Design review of a nanobody against a tapeworm glutaredoxin domain

The target is a glutaredoxin domain-containing protein from Cyclophyllidea, an order of tapeworms, and the sequence used may be just one domain of it.

Target sequence: MDSRSFIEAKIAQRPILLIGKAYDPLSREVAQYLKNLDLNKGHNNIFEELYIDQRQDVSVIDTYIYHKWLTKCRTVPHLFIRGEYIAGGMDLIWLLRKGVLRKLLTNQCIC

Starting nanobody: EVQLVESGGGLVQAGGSLRLSCVASGITLAGSWNAWYRQPPGNERDWVATIRKSSTYYADSVKGRFTVSRDNAKNTLYLQMNSLEPEDTATYYCWDASEDIWGQGTLVTVSS

In silico complex, binder last:
Amino acid sequence: MDSRSFIEAKIAQRPILLIGKAYDPLSREVAQYLKNLDLNKGHNNIFEELYIDQRQDVSVIDTYIYHKWLTKCRTVPHLFIRGEYIAGGMDLIWLLRKGVLRKLLTNQCIC
Amino acid sequence: EVQLVESGGGLVQAGGSLRLSCVASGITLAGSWNAWYRQPPGNERDWVATIRKSSTYYADSVKGRFTVSRDNAKNTLYLQMNSLEPEDTATYYCWDASEDIWGQGTLVTVSS
């Protein structure tokens, strides 16, 4: 499975997918927030954290996301909800810190 | 100088409509996340609607009644408010993510 097909499969498979890098403080901030919501209790497999920094194809993945969703830069994290790209990098951090992310998750009935 | 200036607030009868505007200067709204918040009298500021590119998001309490939009040529964010209810009474603020900046607010009062 090539890098693009792998990422698309993950996006389609999970109601909430966070793509990040384990060393990145912004990725950790969003991941911790989403983990604190405890979305996967009851084995629903709602939320997945996908860390790409140790992968051999990390730059192919970064480049693919950048071009397909026209992100501002190649900066993680990236958040997908029900197959749609929501935000990445500092945009995602502001959505979290301003309470918008919480409302988006509630409005899409991900509880 | 970077600023957001809201306008279009006022007194309106329940069931009525208003259109709020938020004009940006010193920044470009295109490509950013922009949102409307509101602060009812004596309460905390609460999220109303968000726009980025072609995607829009709404709080449940306004879904179907409010529409957020943006005119990139005029660098202006809008909130069309229809079927207004007394509980929509609040000071409405616009927000821009890129500078993390707020406007000064515009008061909307909905009478029964």
């Amino acid at each position: 499975m090539d890098s693009r097909s792998f990422i698309e499969a993950k996006i389609a498979q999970r109601p909430i997918l966070l793509i990040g890098k384990a060393y990145d403080p912004l990725s950790r901030e969003v991941a911790q927030y989403l983990k604190n919501l405890d979305l996967n209790k009851g084995h629903n497999n709602i939320f997945e954290e996908l860390y790409i920094d140790q992968r051999q194809d990390v730059s192919v993945i970064d480049t693919y996301i950048y071009h397909k969703w026209l992100t501002k830069c190649r900066t993680v994290p990236h958040l997908f909800i029900r197959g749609e790209y929501i935000a990445g990098g500092m945009d995602l951090i502001w959505l979290l810190r301003k309470g918008v992310l919480r409302k988006l998750l509630t409005n899409q009935c991900i509880c | 100088e970077v600023q957001l200036v809201e306008s279009g607030g006022g007194l309106v009868q329940a069931g009525g409509s208003l259109r709020l505007s938020c004009v940006a200067s010193g920044i470009t709204l295109a490509g950013s996340w922009n949102a409307w918040y509101r602060q009812p009298p004596g309460n905390e500021r609460d999220w109303v609607a968000t726009i980025r590119k072609s995607s829009t998001y709404y709080a449940d309490s306004v879904k179907g009644r409010f529409t957020v939009s943006r005119d990139n040529a005029k660098n202006t964010l809008y909130l069309q408010m229809n079927s207004l209810e007394p509980e929509d009474t609040a000071t409405y603020y616009c927000w821009d993510a890129s500078e993390d900046i707020w406007g000064q607010g515009t008061l909307v009062t909905v009478s029964s």

The site centers on a helical stretch of the target, where the greasy side chains of Trp94, Leu95, Val100 and Leu104 mix with the charged Asp91, Lys98 and Lys103. Beside it lie a strand, Glu84 to Ala87, and a loop, Leu70 to Lys72. The nanobody meets the site with its three CDR loops and part of its framework. Numbering runs sequentially along each chain and follows no antibody scheme.

All structures here are computer models, and every effect on binding is predicted from them rather than measured. Each mutant is made from the best design so far and compared with it, and edits are always to the binder.

Introduced into CDR3, alanine 97 to valine is a predicted setback for binding. The alanine's backbone hydrogen-bonds to the target's Trp94, whereas the mutant cannot be placed reliably on the target. A branched side chain may be awkward where the main chain comes so close. The starting design stays.

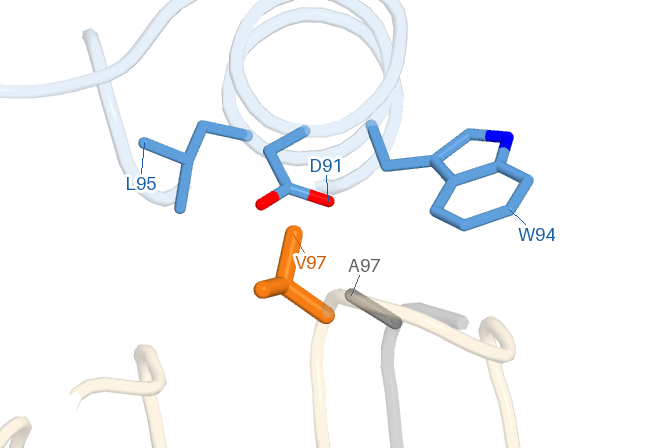
Alanine 97 to valine near the target's Asp91, Trp94 and Leu95, with the old side chain gray, the new one orange and target residues blue. In every panel, a dashed line is a polar contact in that particular model; the text counts only contacts that most of the models share.

If the binder takes on aspartate 100 to tyrosine, also in CDR3, its engagement with the target is expected to be impaired. The aspartate rests against the target's Trp94 and forms a salt bridge with its Lys98. Tyrosine gives up the charge and adds bulk, either of which could explain why no dependable binding arrangement emerges. The edit is dropped.

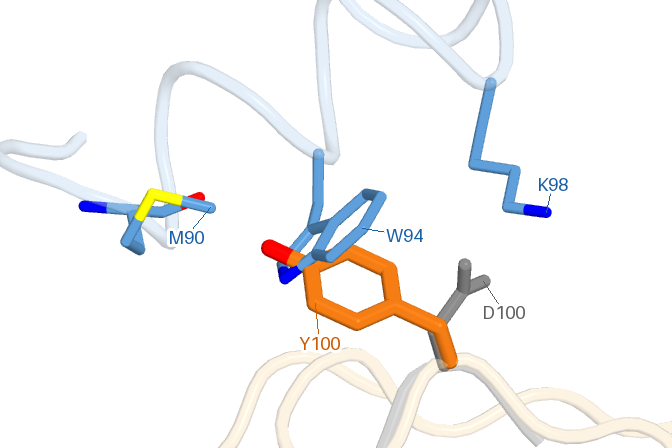
Aspartate 100 to tyrosine, overlaid on the earlier design's pose, with the target's Met90, Trp94 and Lys98.

The takeaway for threonine 50 to glycine, in CDR2, is that predicted binding improves greatly. The threonine touches the target's Val100, while glycine makes no lasting contact. The binder's Trp33, however, now reaches Val100 and hydrogen-bonds through its backbone to the target's Asp91, at the expense of touching Ile86. The binder's Ser32 also gains a hydrogen bond to the target's Lys72. Removing the side chain plausibly lets neighboring CDR1 settle more favorably. This becomes the best design so far.

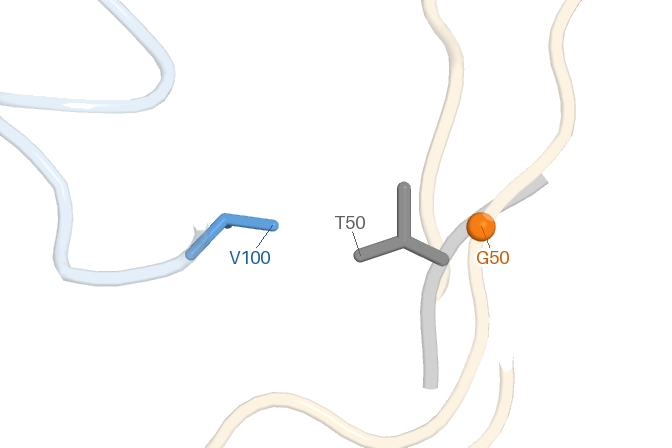
Threonine 50 to glycine beside the target's Val100.

What tyrosine 57 to aspartate and tyrosine 58 to serine do together, in CDR2, is sharply reduce predicted binding. Tyr57 hydrogen-bonds to the target's Glu84 and lies against that residue, Ile86 and Leu104, while the backbone of Tyr58 bonds to the target's Asn107. The mutant's placement is uncertain. Trading a ring for a negative charge next to Glu84 looks unfavorable, but the edits cannot be judged separately, and neither is kept.

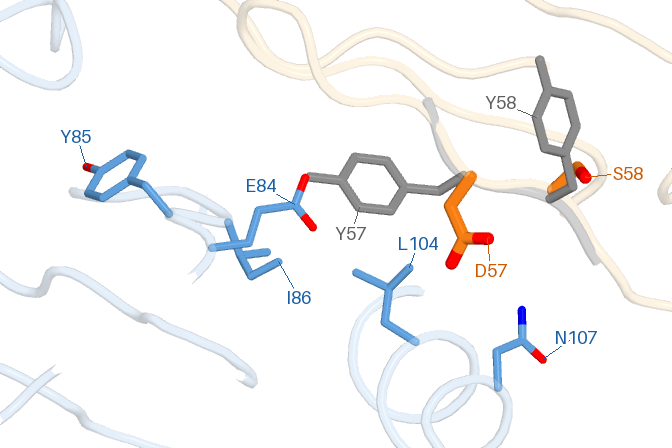
Tyrosine 57 to aspartate and tyrosine 58 to serine, overlaid on the earlier pose, with the target's Glu84, Ile86, Leu104 and Asn107.

Introduced alone, tyrosine 57 to tryptophan is a predicted improvement for binding. Tryptophan keeps the hydrogen bond to the target's Glu84 and the contacts with Ile86 and Leu104, and its broader ring may cover that patch more fully. Elsewhere, the binder's Arg52 gains a hydrogen bond to the backbone of the target's Leu70, and its Asp60 meets the target's Asn107. The binder's Ser32 loses its bond to Lys72, and Trp33 its contact with Leu104. The tryptophan joins Gly50 in the best design so far.

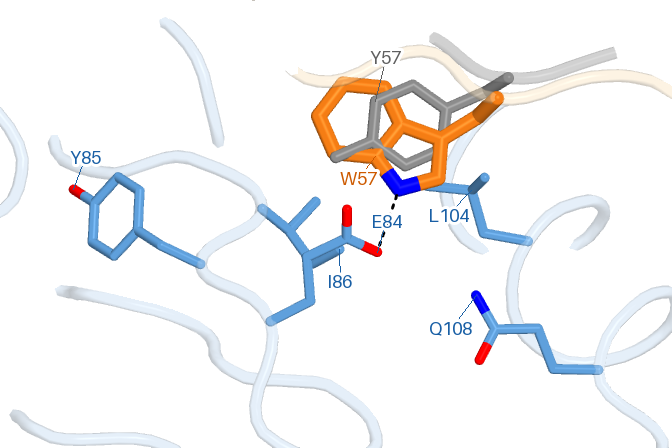
Tyrosine 57 to tryptophan with the target's Glu84, Tyr85, Ile86 and Leu104.

If CDR3 takes on alanine 97 to glycine and serine 98 to asparagine, the binder's engagement will likely be severely impaired. By now Ala97 sits against the target's Asp91, and Ser98 hydrogen-bonds to both Asp91 and Lys72. The mutant finds no convincing position on the target. Glycine may loosen the loop, or asparagine may be too long for the serine's bonds. Both edits are set aside.

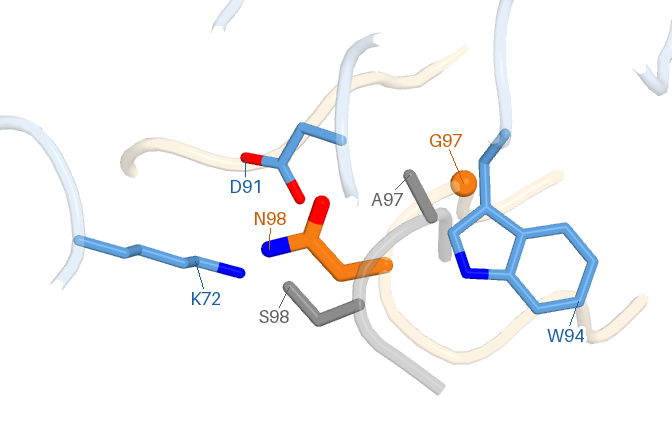
Alanine 97 to glycine and serine 98 to asparagine with the target's Lys72, Asp91 and Trp94.

For serine 32 to lysine in CDR1 with arginine 52 to methionine in CDR2, the takeaway is that computed binding deteriorates badly. Ser32 only grazes the target's Lys72 and Asp91, and lysine finds no stable partner. Arg52 hydrogen-bonds to the backbone of the target's Trp69 and Leu70 and leans on Tyr85, whereas methionine merely brushes Tyr85 and Ile86. The binder's Trp57 also loses its bond to Glu84. The missing arginine is a reasonable suspect, though the lysine may contribute. Neither edit is carried forward.

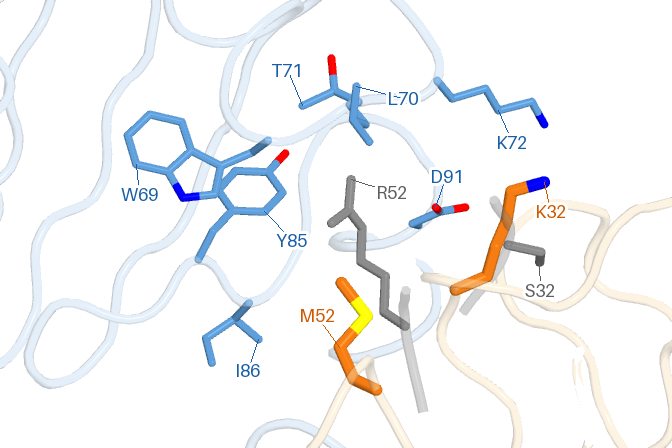
Serine 32 to lysine and arginine 52 to methionine with the target's Trp69, Leu70, Lys72, Tyr85 and Asp91.

What glycine 31 to aspartate in CDR1 and alanine 97 to asparagine in CDR3 do, in the model, is greatly reduce binding. Gly31 lightly touches the target's Lys72 and Asp91, and aspartate keeps only the slight contact with Lys72. Asn97 gains a hydrogen bond to Asp91, but the binder's Trp102 comes away from the target's Lys98. These small shifts do not readily explain so large a decline. The pair is dropped.

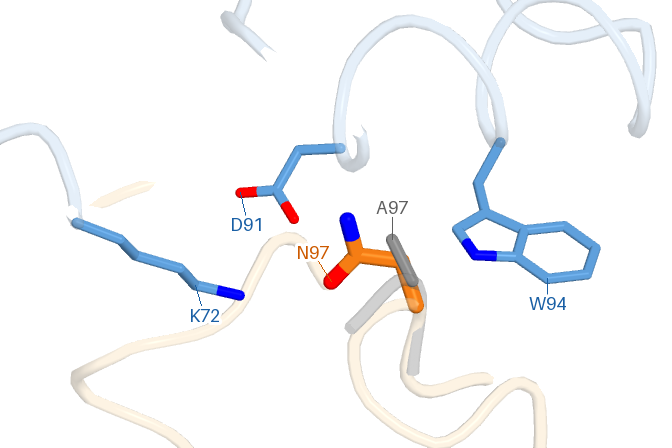
Alanine 97 to asparagine with the target's Lys72, Asp91 and Trp94.

Introduced into this binder, arginine 52 to phenylalanine is a major predicted setback. The ring finds new contacts with the target's Ala87, Asp91, Trp94 and Leu95, but abandons Tyr85 and the backbone of Trp69 and Leu70. As a lone edit, it suggests that nonpolar contact elsewhere cannot replace a long hydrogen-bond donor reaching those backbone carbonyls. Arg52 stays.

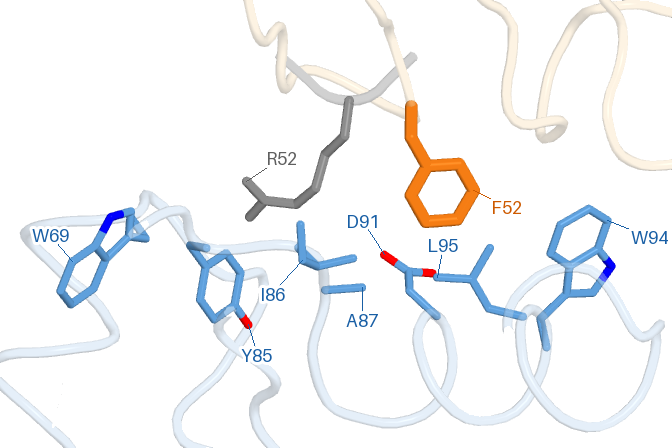
Arginine 52 to phenylalanine with the target's Trp69, Tyr85, Ala87, Asp91, Trp94 and Leu95.

With aspartate 100 to tryptophan, the binder's engagement is expected to be heavily impaired. As with tyrosine, a large neutral ring replaces the salt bridge partner of the target's Lys98, and the modelled complex becomes unreliable. Having the target's Trp94 nearby apparently does not make this a good place for an aromatic. The aspartate is retained.

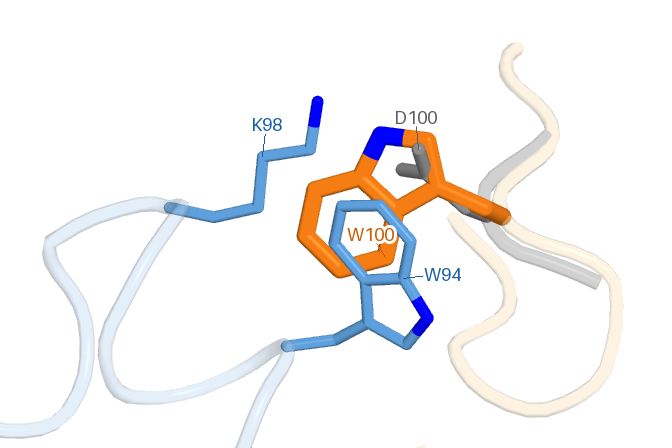
Aspartate 100 to tryptophan, overlaid on the earlier pose, with the target's Trp94 and Lys98.

The takeaway for tryptophan 95 to glutamine, in CDR3, is that predicted binding deteriorates steeply. The binder's tryptophan lies across the target's Trp94, Leu95 and Lys98, and without it no trustworthy fit is found. A smaller, polar side chain probably cannot cover this largely greasy helix face. The edit is not kept.

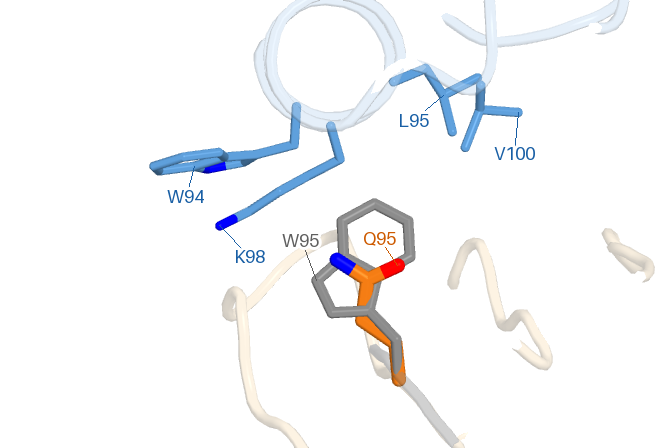
Tryptophan 95 to glutamine, overlaid on the earlier pose, with the target's Trp94, Leu95, Lys98 and Val100.

What serine 55 to asparagine does, in CDR2, is leave predicted binding about as it was. Serine skims the target's Glu84 and asparagine meets it more fully, while the binder's Asp60 loses touch with the target's Asn107. This position seems peripheral enough to accept either small polar residue. The best design so far keeps its serine.

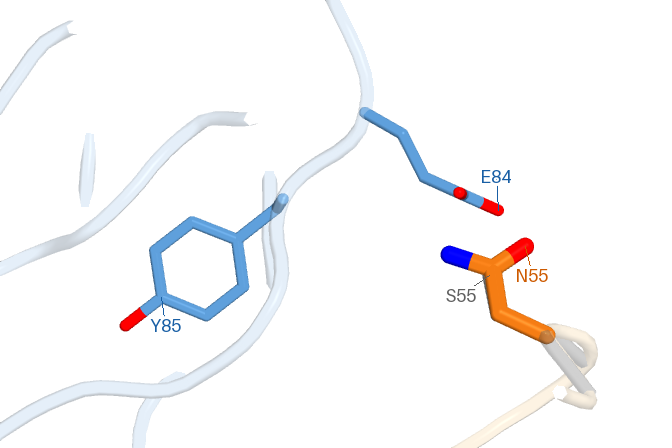
Serine 55 to asparagine with the target's Glu84 and Tyr85.

Introduced into this binder, aspartate 100 to asparagine is a large setback for computed binding. Asparagine is nearly the same size and still touches the target's Trp94, but the salt bridge to Lys98 is gone. Amid other rearrangements, so is the one between the binder's Asp46 and the target's Lys103. Taken with the two aromatic mutants, this points to the negative charge as what matters at binder position 100. Aspartate remains.

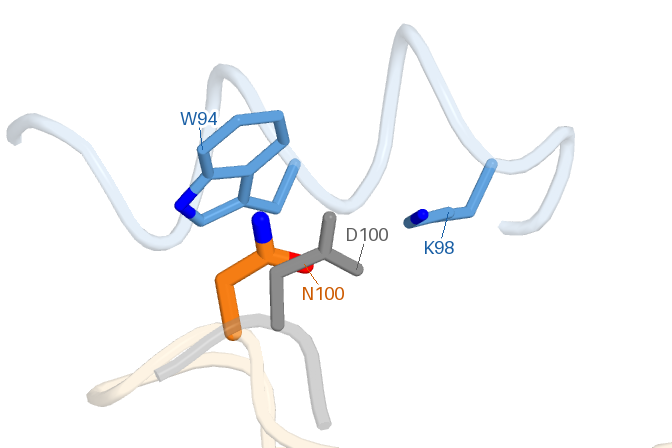
Aspartate 100 to asparagine with the target's Trp94 and Lys98.

If the binder takes on serine 32 to glutamine and serine 98 to isoleucine, its engagement is predicted to be much weaker. Glutamine stays as marginal as the serine it replaces. Isoleucine cannot make Ser98's hydrogen bonds to the target's Lys72 and Asp91, and only grazes them and Trp94. The binder's Arg52 also loses its bond to the target's Leu70. A nonpolar residue between charged partners may be the problem, though the pairing leaves that open. Both serines stay.

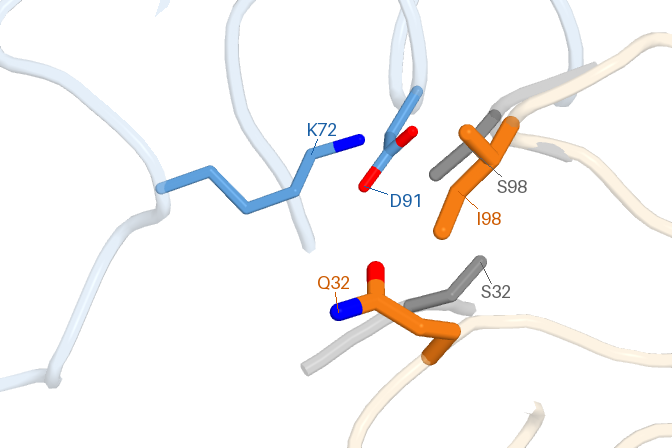
Serine 32 to glutamine and serine 98 to isoleucine with the target's Lys72 and Asp91.

For arginine 52 to isoleucine with serine 98 to aspartate, the takeaway is that modelled binding deteriorates severely. Isoleucine has no side-chain donor for the backbone of the target's Trp69 and Leu70. Aspartate might suit the target's Lys72, but could repel Asp91, the serine's other partner. The mutant's position on the target is unresolved, so neither explanation can be checked, and the pair is dropped.

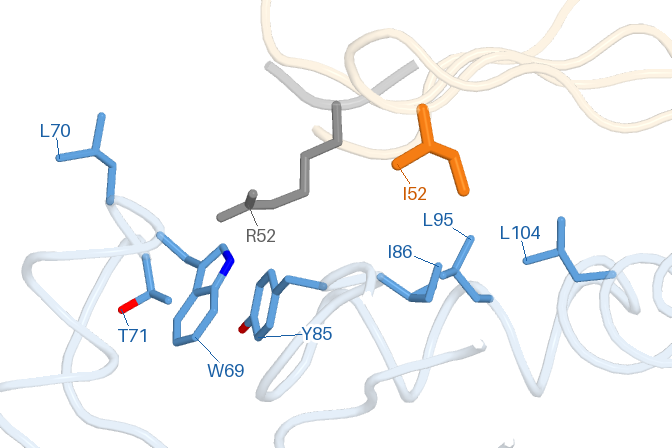
Arginine 52 to isoleucine with the target's Trp69, Leu70, Tyr85 and Ile86.

What tryptophan 57 to asparagine does is reduce predicted binding by a wide margin. Asparagine could in principle donate a hydrogen bond to the target's Glu84, but it lacks the ring that spans Ile86 and Leu104, and no credible complex results. Together with the gain from tyrosine to tryptophan, this suggests that aromatic surface matters here. Trp57 stays.

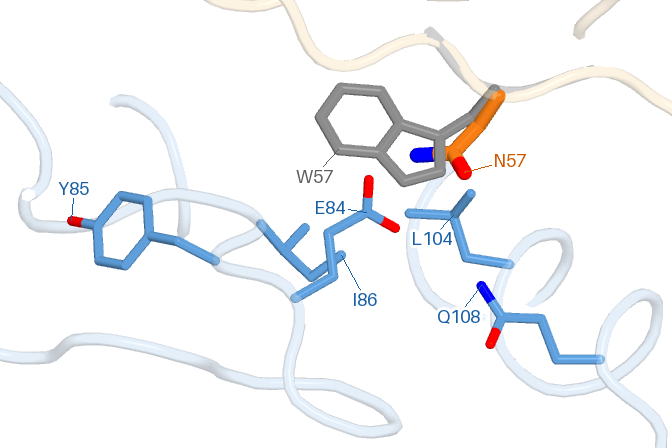
Tryptophan 57 to asparagine, overlaid on the earlier pose, with the target's Glu84, Ile86 and Leu104.

Introduced together into CDR2, tyrosine 58 to valine and alanine 59 to tyrosine are a predicted improvement for binding. Valine preserves the hydrogen bond to the target's Asn107, which comes from the binder's backbone and needs no ring. Where alanine scarcely reaches Asn107, Tyr59 lies against both it and Lys103. The binder's Asp46 also draws against Lys103, and Asp60 adds a backbone hydrogen bond to Asn107. Fuller coverage of this helix is a plausible reason, but the credit belongs to the pair. Both edits are carried forward.

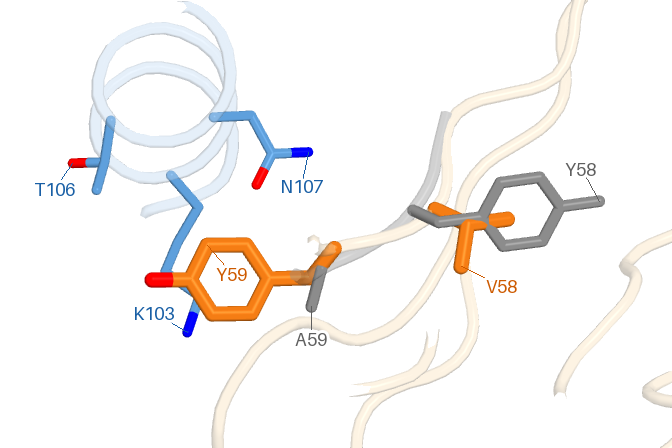
Tyrosine 58 to valine and alanine 59 to tyrosine with the target's Lys103, Thr106 and Asn107.

That mutant is the best design overall, combining threonine 50 to glycine, tyrosine 57 to tryptophan, tyrosine 58 to valine and alanine 59 to tyrosine. Its interface is modelled with confidence, and it is predicted to bind far better than the starting nanobody.

Final nanobody: EVQLVESGGGLVQAGGSLRLSCVASGITLAGSWNAWYRQPPGNERDWVAGIRKSSTWVYDSVKGRFTVSRDNAKNTLYLQMNSLEPEDTATYYCWDASEDIWGQGTLVTVSS

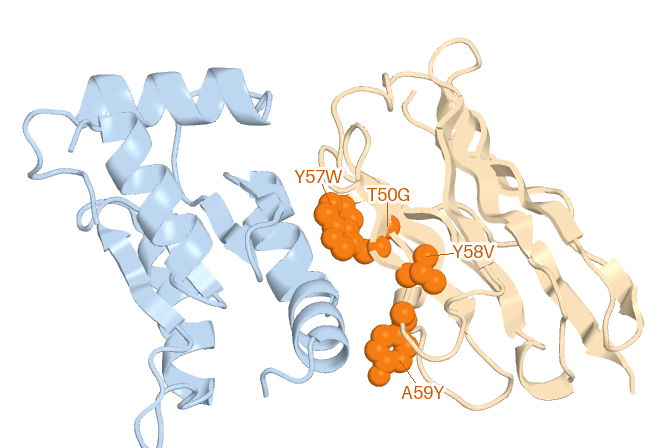
The whole final complex, with the target pale blue, the binder pale orange and side chains that differ from the start as orange spheres.

For this target, the predictions favor large aromatics over the greasy patches: the binder's Trp95 on the target's Trp94, Leu95 and Lys98, and its Trp57 on Ile86 and Leu104, with a hydrogen bond to Glu84. They favor a negative charge at binder position 100, facing the target's Lys98, and arginine at 52, reaching the backbone of the target's Trp69 and Leu70. Glycine is preferred to threonine at binder position 50, apparently to make room for Trp33, and Val58 with Tyr59 suits the helix bearing the target's Lys103 and Asn107.

Small residues look safest at binder positions 97 and 98, with alanine against the target's Asp91 and serine bonding to its Lys72, though most of that evidence comes from paired edits. The binder's Trp33, Tyr37, Asp46 and Trp47 also carry the interface, the aromatics around the target's Val100 and the aspartate against its Arg102 and Lys103, but no mutant tests them. The predictions argue against neutralizing the binder's Asp100, making position 52 nonpolar, enlarging Ala97, or replacing Trp57 or Trp95 with a smaller polar residue.